Q: The target is a cupin domain-containing protein from Actinomycetota: MGYSKVNVHDLEPAGPGGVVRFVRRELDLLAFGINWFEIPPNADGHAHNEQDSGQEEVNVIVRGSGTYVIEGEEVPIREGDVFRFDPETTRGPKAGPEGLTMVAVGAPRGSYEPRGPY

The starting binder is a nanobody: QLQLVESGGGLVQAGGSMRLSCAASGSFGFYVDGWHRQAPGKQRELVAAILGNDPRYDDSVKGRFTISRDNTKNTVYLQMNSLKVEDTAVYYCARFVVSAITEKTYWGQGTQVTVSS

The predicted pose of the binder on its target:
């Protein structure tokens, strides 16, 4: 079988507070990371970076609104936004009154070689 | 790297109160802070967790324990009231760091809480 499938809503919430669903682990991915996050209403995820992992990370906003604090600058979040972070860039989302649902995708920077002019 | 330092444990009489503190240092990915405990002969269990301003509690401690966070001091607290003998355990501060590729729990060394009848 050359594929696997999961619906994130069938996954058990994991970690303290139940805020993550481990998609990478469920799909047994070996090339990059992907996880699903449910941030509660008005919660913030605290400022952080991925320097230790070396991860280039993308966050896709699936639902909700809020504010990303990126190197001290407040950047509005709305559904459909896609954020890309260098490993060293300090960022932290703040969920609005509806909470935030986001997908995080990432790999060590340099792991990917583009295969075309684009 | 991340370091977690607990303080505040000790001996207390049943019905009493105690506050545990956990000072964190370092910068990390998206995280959830929590307190866990391990009674003799039992597995370590989650007591309380906090993501931003959203606390969550094990049913056995609801209404008696309060988790909170002082962001200016990067410190997480566990206020324990109406303590019972069955709350006796080693209490561990934990920070669960998670992102697209990071999934790691950092633990403090633990602090003993003993509730006497």
């Amino acid at each position: 079988m050359g594929y696997s499938k999961v619906n994130v809503h069938d996954l058990e919430p994991a970690g303290p507070g139940g805020v993550v669903r481990f998609v990478r682990r469920e799909l047994d991915l070996l090339a990059f990371g992907i996880n699903w996050f449910e941030i509660p209403p008005n919660a913030d995820g605290h400022a952080h970076n991925e320097q230790d992992s070396g991860q280039e990370e993308v966050n896709v906003i699936v639902r909700g609104s809020g504010t990303y604090v990126i190197e001290g600058e407040e950047v509005p979040i709305r559904e459909g936004d896609v954020f890309r972070f260098d490993p060293e860039t300090t960022r932290g989302p703040k969920a609005g009154p509806e909470g935030l649902t986001m997908v995080a995708v990432g790999a060590p920077r340099g792991s990917y070689e583009p295969r075309g002019p684009y | 790297q991340l370091q977690l330092v607990e303080s505040g444990g000790g001996l207390v009489q049943a019905g009493g109160s105690m506050r545990l503190s956990c000072a964190a240092s370092g910068s990390f990915g998206f995280y959830v802070d929590g307190w866990h405990r391990q009674a003799p002969g039992k597995q370590r269990e989650l007591v309380a967790a906090i993501l931003g301003n959203d606390p969550r509690y094990d049913d056995s401690v609801k209404g008696r324990f309060t988790i909170s966070r002082d962001n200016t001091k990067n410190t997480v607290y566990l206020q324990m009231n109406s303590l019972k003998v069955e709350d006796t355990a080693v209490y561990y501060c934990a920070r669960f760091v998670v992102s697209a590729i990071t999934e790691k729990t950092y633990w403090g060394q633990g602090t003993q809480v003993t509730v006497s009848s």

Where do they meet?

A: At a site where target strands carrying Asn35, Phe37, Ile39 and Gln55 are bordered by loops bearing Pro16, Phe22, Pro40 and His46, and by helical Arg24 and Arg25. Numbering is sequential along each chain, not by an antibody scheme. Every structure and effect on binding here is computed, not measured.

Q: The start is our first incumbent, the design to beat. Its CDR3 Thr102 hydrogen-bonds to target Glu50. Does Thr102 to Asn make a stronger binder or a weaker one?

A: Neither; it is predicted to bind about equally, so Thr102 stays. Asn only grazes target Glu50 and Ser53, suggesting that the hydrogen bond adds little.

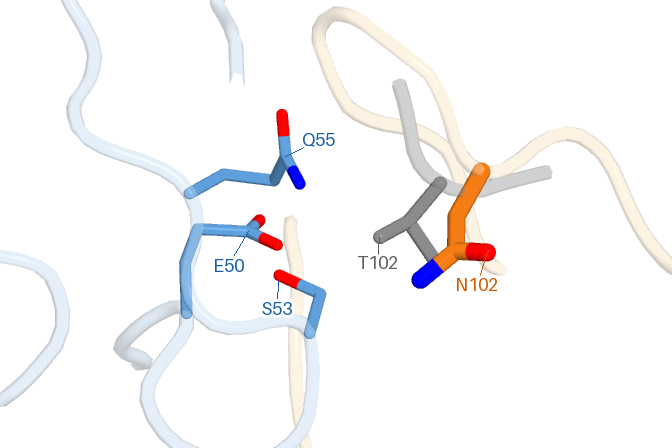
Thr102 to Asn, with the old side chain gray, the new one orange, and target Glu50, Ser53 and Gln55 blue. Here and below, any dashes link polar atoms that lie close in one sampled model; the text goes by what most predictions agree on, which may be fewer bonds.

Q: CDR1 Phe30 rests against target Phe37, Ile39 and Gly45, with a backbone hydrogen bond to His48. Does Phe30 to Gln weaken or strengthen the grip?

A: It greatly weakens the predicted grip. No reliable pose emerges, but a polar amide probably suits this greasy patch poorly.

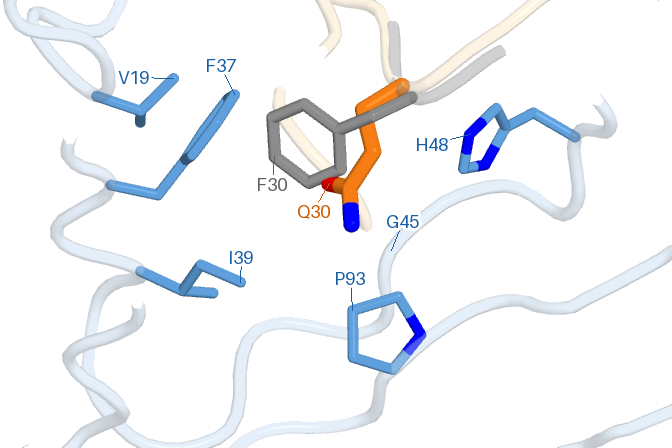
Phe30 to Gln, with target Phe37, Ile39, Gly45 and His48.

Q: The next step combines Phe30 to Val, Val32 to Ala and Arg56 to Asp. CDR1 Val32 touches target Pro16; CDR2 Arg56 skims target Gly17 and Pro40. Is this likely to harm binding?

A: Yes, the predicted harm is large, and the pose is uncertain. Shrinking two hydrophobic side chains may cost packing, though no single mutation can be blamed.

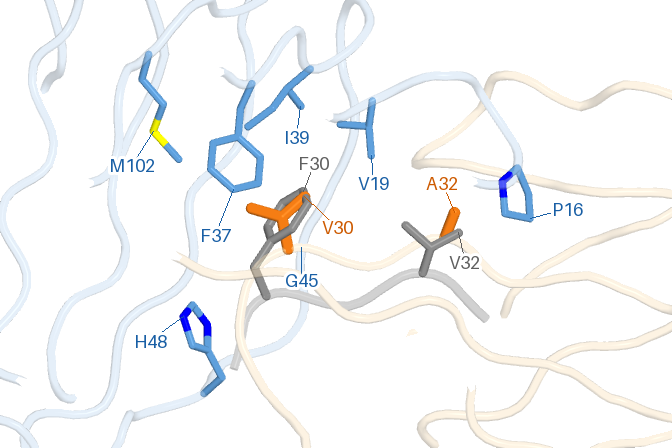
Phe30 to Val and Val32 to Ala, with target Pro16, Phe37 and Ile39.

Q: CDR3 Phe96 lies against target Gly15, Pro16, Val20 and Phe22. Is a variant with Phe96 to Tyr and Phe30 to Met stronger or weaker?

A: Weaker, by prediction. Both mutations are fairly conservative, and without a dependable pose, contacts cannot explain the loss.

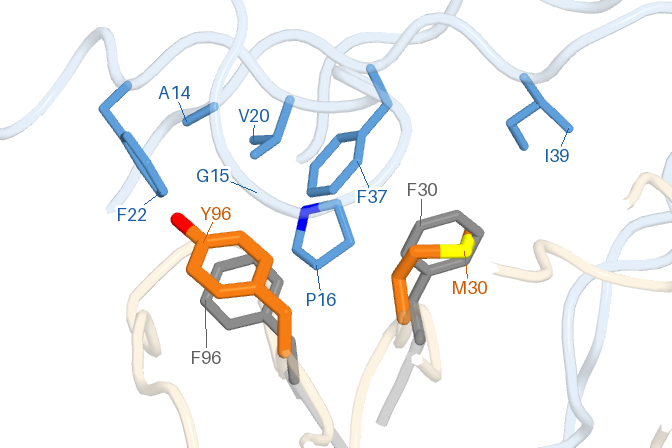
Phe30 to Met and Phe96 to Tyr, with target Pro16, Phe22, Phe37 and Ile39.

Q: CDR1 Gly29 brushes target His48, Asn49 and Glu50. What does Gly29 to His do to the grip?

A: The modelled grip is essentially unchanged, so the start remains the incumbent. His hydrogen-bonds to target Glu50, perhaps only repaying the cost of displacing water.

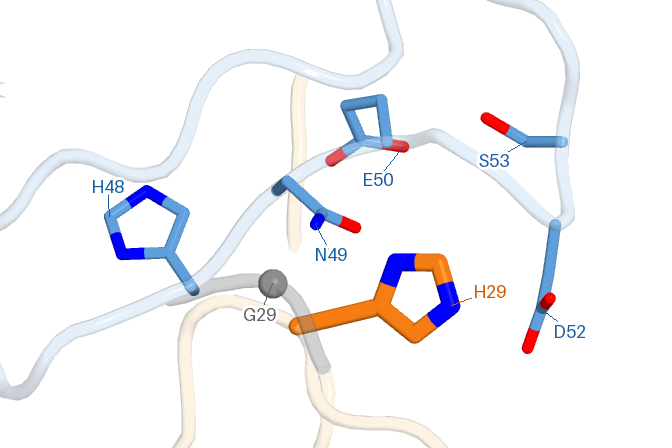
Gly29 to His, with target His48, Asn49 and Glu50.

Q: CDR3 Glu103 leans on target Phe22 and forms a salt bridge with Arg25. Is Glu103 to Asp likely to be harmful?

A: No, it is predicted to help, and this variant becomes the incumbent. Asp keeps both interactions, so the contacts don't explain the gain; a shorter side chain might lose less freedom on binding.

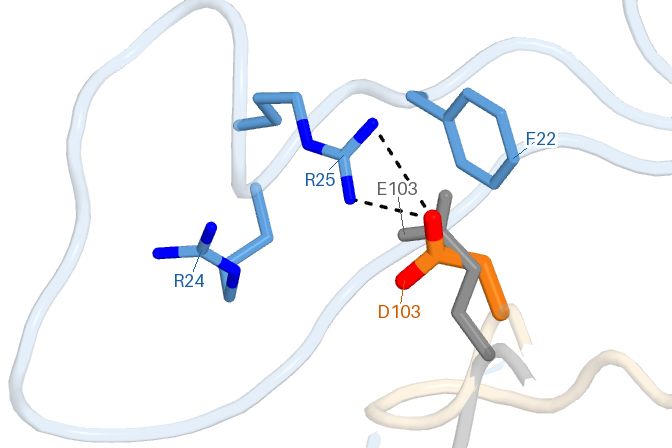
Glu103 to Asp, with target Phe22, Arg24 and Arg25.

Q: Now Asp103 to Glu reverses that, alongside Phe28 to Met and Asp54 to Ala. CDR1 Phe28 grazes target His48, Asn49 and Asp52; CDR2 Asp54 sits against target Pro40. Stronger than the incumbent, or weaker?

A: Stronger in the prediction, and all three carry forward. Met28 makes little contact, Ala54 keeps target Pro40, and Glu103 adds a salt bridge to target Arg24 and a hydrogen bond to Asn35. Target His46 exchanges its contacts with binder Gly52 and Arg69 for backbone hydrogen bonds with Gly29 and Tyr31. Only Met28 and Ala54 differ from the start, so the gain presumably lies with one or both; alanine may suit the nonpolar proline better than a charge does.

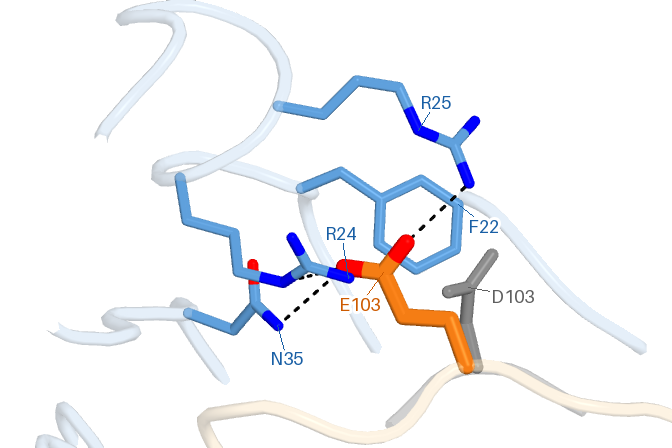
Asp103 to Glu, with target Phe22, Arg24, Arg25 and Asn35.

Q: Gly29 to Leu and Tyr31 to Thr alter both those CDR1 partners of target His46, which the tyrosine also presses against. Do they loosen or tighten the grip?

A: They loosen it sharply in the model. Both new residues scarcely reach His46, and both backbone bonds disappear. Crowding at 29 or the missing ring at 31 could be responsible.

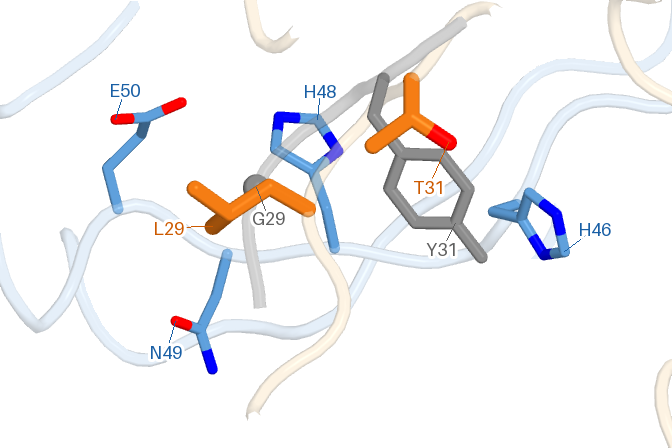
Gly29 to Leu and Tyr31 to Thr, with target His46 and His48.

Q: Are Gly29 to Ser and Tyr31 to Ile likely to hurt, together with Met28 to Thr, where the methionine only skims target His48 and Asn49?

A: Yes, predicted binding falls a long way. Thr28 stays peripheral, Ser29 meets target His48 and hydrogen-bonds to Glu50, and Ile31 still touches His46. The backbone bonds to His46 vanish again, which suggests they matter more than the new contacts.

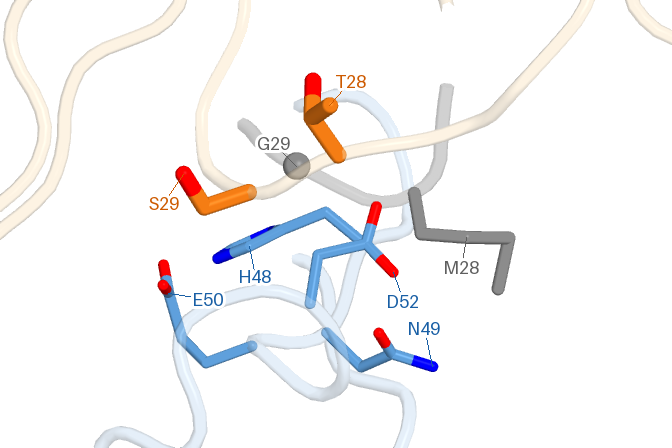
Gly29 to Ser and Met28 to Thr, with target His48, Asn49, Glu50 and Asp52.

Q: In CDR2, Gly52 brushes target Asp44, while Asn53 touches Ala43 and hydrogen-bonds to the target backbone at Asn42 and Asp44. CDR3 Ser99 hydrogen-bonds to target Gln55 and, through its backbone, Asn35. Do Gly52 to Gln, Asn53 to Thr and Ser99 to Tyr give a stronger or weaker binder?

A: A far weaker one is predicted, in a shifted pose. Gln52 meets target Gly18, Thr53 has no stable partner, and Tyr99 lies against target His48. Lost hydrogen bonds and added bulk may both contribute.

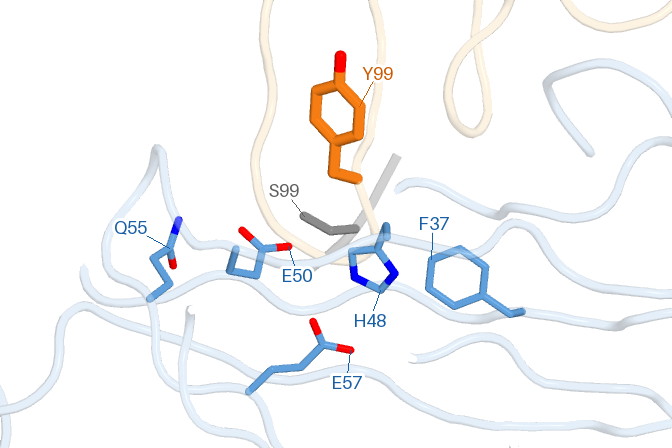
Ser99 to Tyr, with target Phe37, His48, Glu50 and Gln55.

Q: Does Phe96 to Tyr alone, against target Gly15, Pro16, Val20 and Phe22, weaken or strengthen the grip?

A: It weakens the computed grip. Tyr keeps Gly15 and Pro16 but loses Val20 and Phe22, probably because its hydroxyl fits that nonpolar corner poorly.

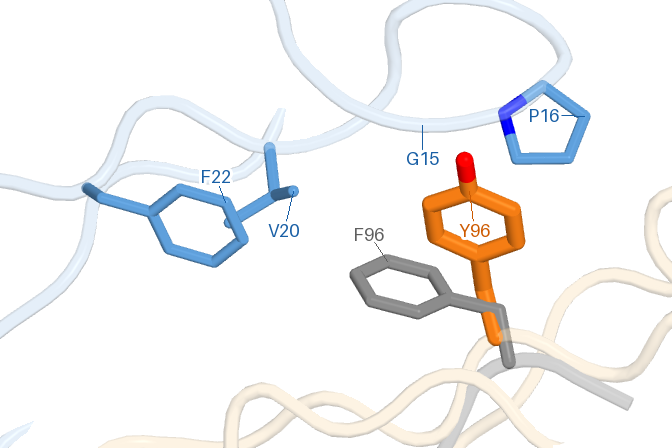
Phe96 to Tyr, with target Gly15, Pro16, Val20 and Phe22.

Q: Binder Gly29 bonds to target His46, and Ser99 to target Asn35 and Gln55. Is Gly29 to Ser with Ser99 to Met likely to be harmful?

A: Yes, it is expected to be very harmful. Ser29 loses its bond; Met99 keeps target Asn35 and touches Glu50 but gives up the Gln55 bond. Binder Ala100 also loses a backbone bond to target Glu57, so larger residues may be disturbing both loops.

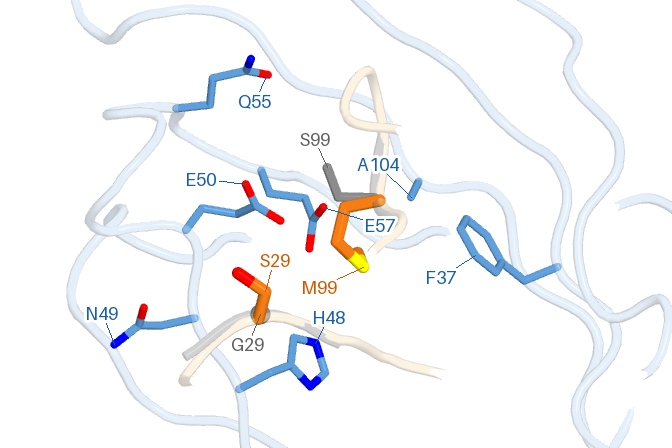
Ser99 to Met and Gly29 to Ser, with target His48, Glu50, Gln55 and Glu57.

Q: CDR2 Leu51 contacts target Ile39 and Pro40, and CDR3 Val98 contacts target Val20 and Phe37. Which describes Leu51 to Asn with Val98 to Leu: stronger or weaker?

A: Much weaker, by prediction, with no trustworthy pose. Polarity at 51 or extra bulk at 98 could spoil the hydrophobic fit.

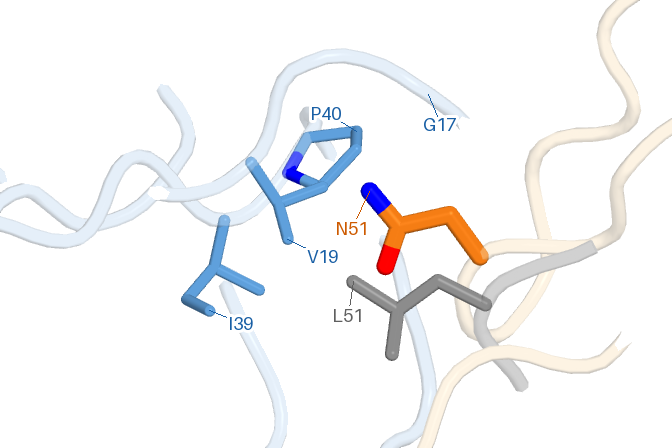
Leu51 to Asn, laid onto the earlier design's pose, with target Val19, Ile39 and Pro40.

Q: Binder Arg56 now rests on target Gly17 and hydrogen-bonds to its backbone. CDR3 Ile101 touches target Ser53, Gln55 and Gly106. How do Arg56 to Ser and Ile101 to Met affect the grip?

A: They strengthen the predicted grip, and both join the incumbent. Ser56 hardly reaches Gly17, while Met101 trades target Ser53 for Ala107 and Pro108. Its longer, flexible chain may follow that strand better, though neither mutation is assessed alone.

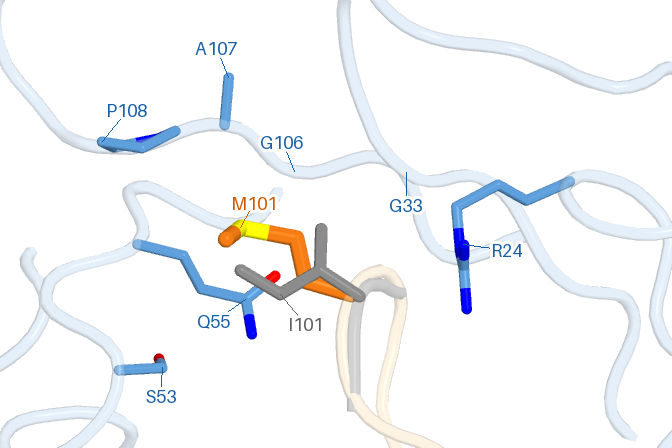
Ile101 to Met, with target Gln55, Gly106, Ala107 and Pro108.

Q: In CDR1, Gly29 bonds to target His46, Phe30 contacts target Phe37, Ile39 and His48, and Val32 meets target Pro16. Are Gly29 to Tyr, Phe30 to Ile and Val32 to Ala likely to do harm?

A: Yes, a large loss is predicted, and the binder cannot be placed reliably. As with the earlier Phe30 replacements, the missing ring is a plausible cause, but the other mutations may contribute.

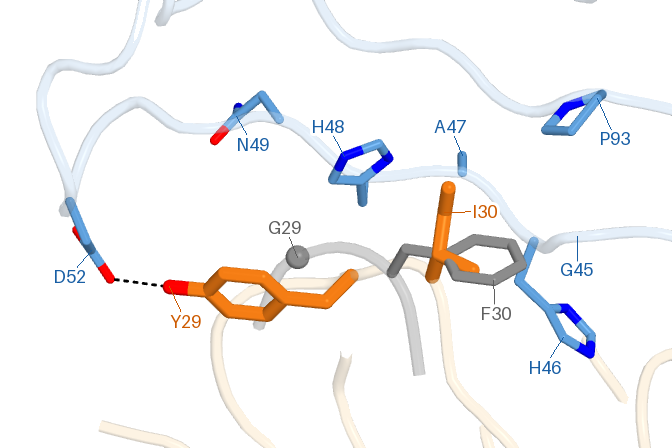
Phe30 to Ile and Gly29 to Tyr, with target Gly45, His46 and His48.

Q: Binder Leu51 still touches target Ile39 and Pro40, and Glu103 engages target Phe22, Arg24, Arg25 and Asn35. Is Leu51 to Tyr with Glu103 to Tyr stronger or weaker?

A: Neither; predicted binding is about the same, and the incumbent stays. Tyr51 spreads across target Ile39, Ala43, Gly45 and His46, while Tyr103 keeps only Phe22. Broader packing may offset the lost salt bridges.

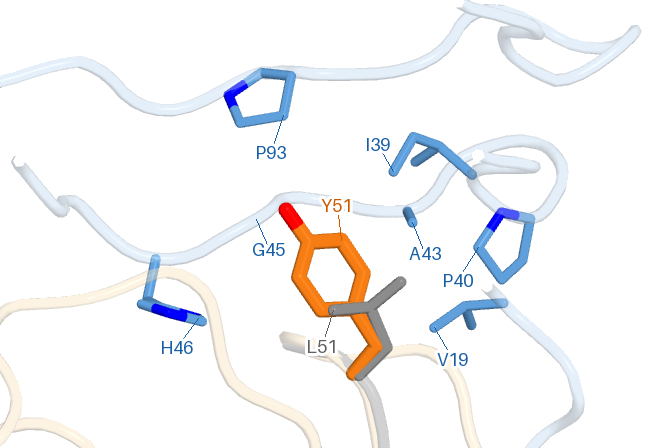
Leu51 to Tyr, with target Ile39, Ala43, Gly45 and His46.

Q: Which design ranks best overall?

A: The one carrying Phe28 to Met, Asp54 to Ala, Arg56 to Ser and Ile101 to Met: QLQLVESGGGLVQAGGSMRLSCAASGSMGFYVDGWHRQAPGKQRELVAAILGNAPSYDDSVKGRFTISRDNTKNTVYLQMNSLKVEDTAVYYCARFVVSAMTEKTYWGQGTQVTVSS

It is predicted to bind far better than the start, with a confidently modelled interface.

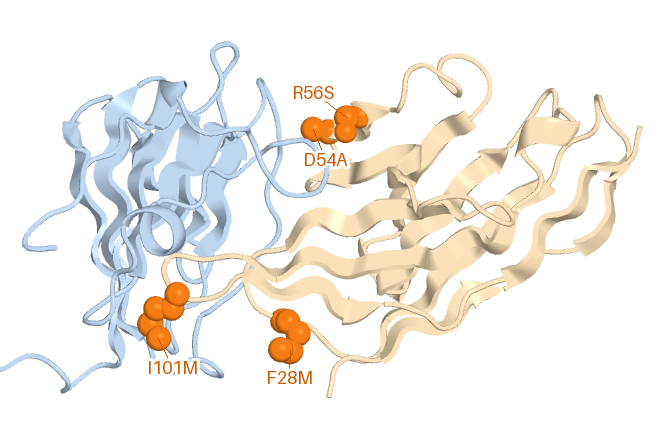
The final complex, with the target pale blue, the binder pale orange, and side chains that differ from the start as orange spheres.

Q: What does this target want from a binder?

A: The predictions favor hydrophobic anchors: binder Phe30 against target Phe37 and Ile39, and binder Phe96 against target Pro16, Val20 and Phe22. The binder's Val32, Val98 and a large, mostly nonpolar residue at 51 support them.

They also favor close hydrogen bonding, with binder Gly29 and Tyr31 holding target His46, Asn53 reaching target Asp44, and the small Ser99 and Ala100 fitting beside target Asn35. Flexible methionines at binder positions 28 and 101 and small, uncharged residues at 54 and 56 are favored in combination. An acid at 103 complements the target's arginines, though it appears replaceable when Tyr51 is present.

The predictions argue against replacing either phenylalanine anchor, even with tyrosine at 96. Bulk at 99, a small polar residue at 51 and loss of the backbone bonds to target His46 also look unfavorable, although that evidence comes from combined mutations.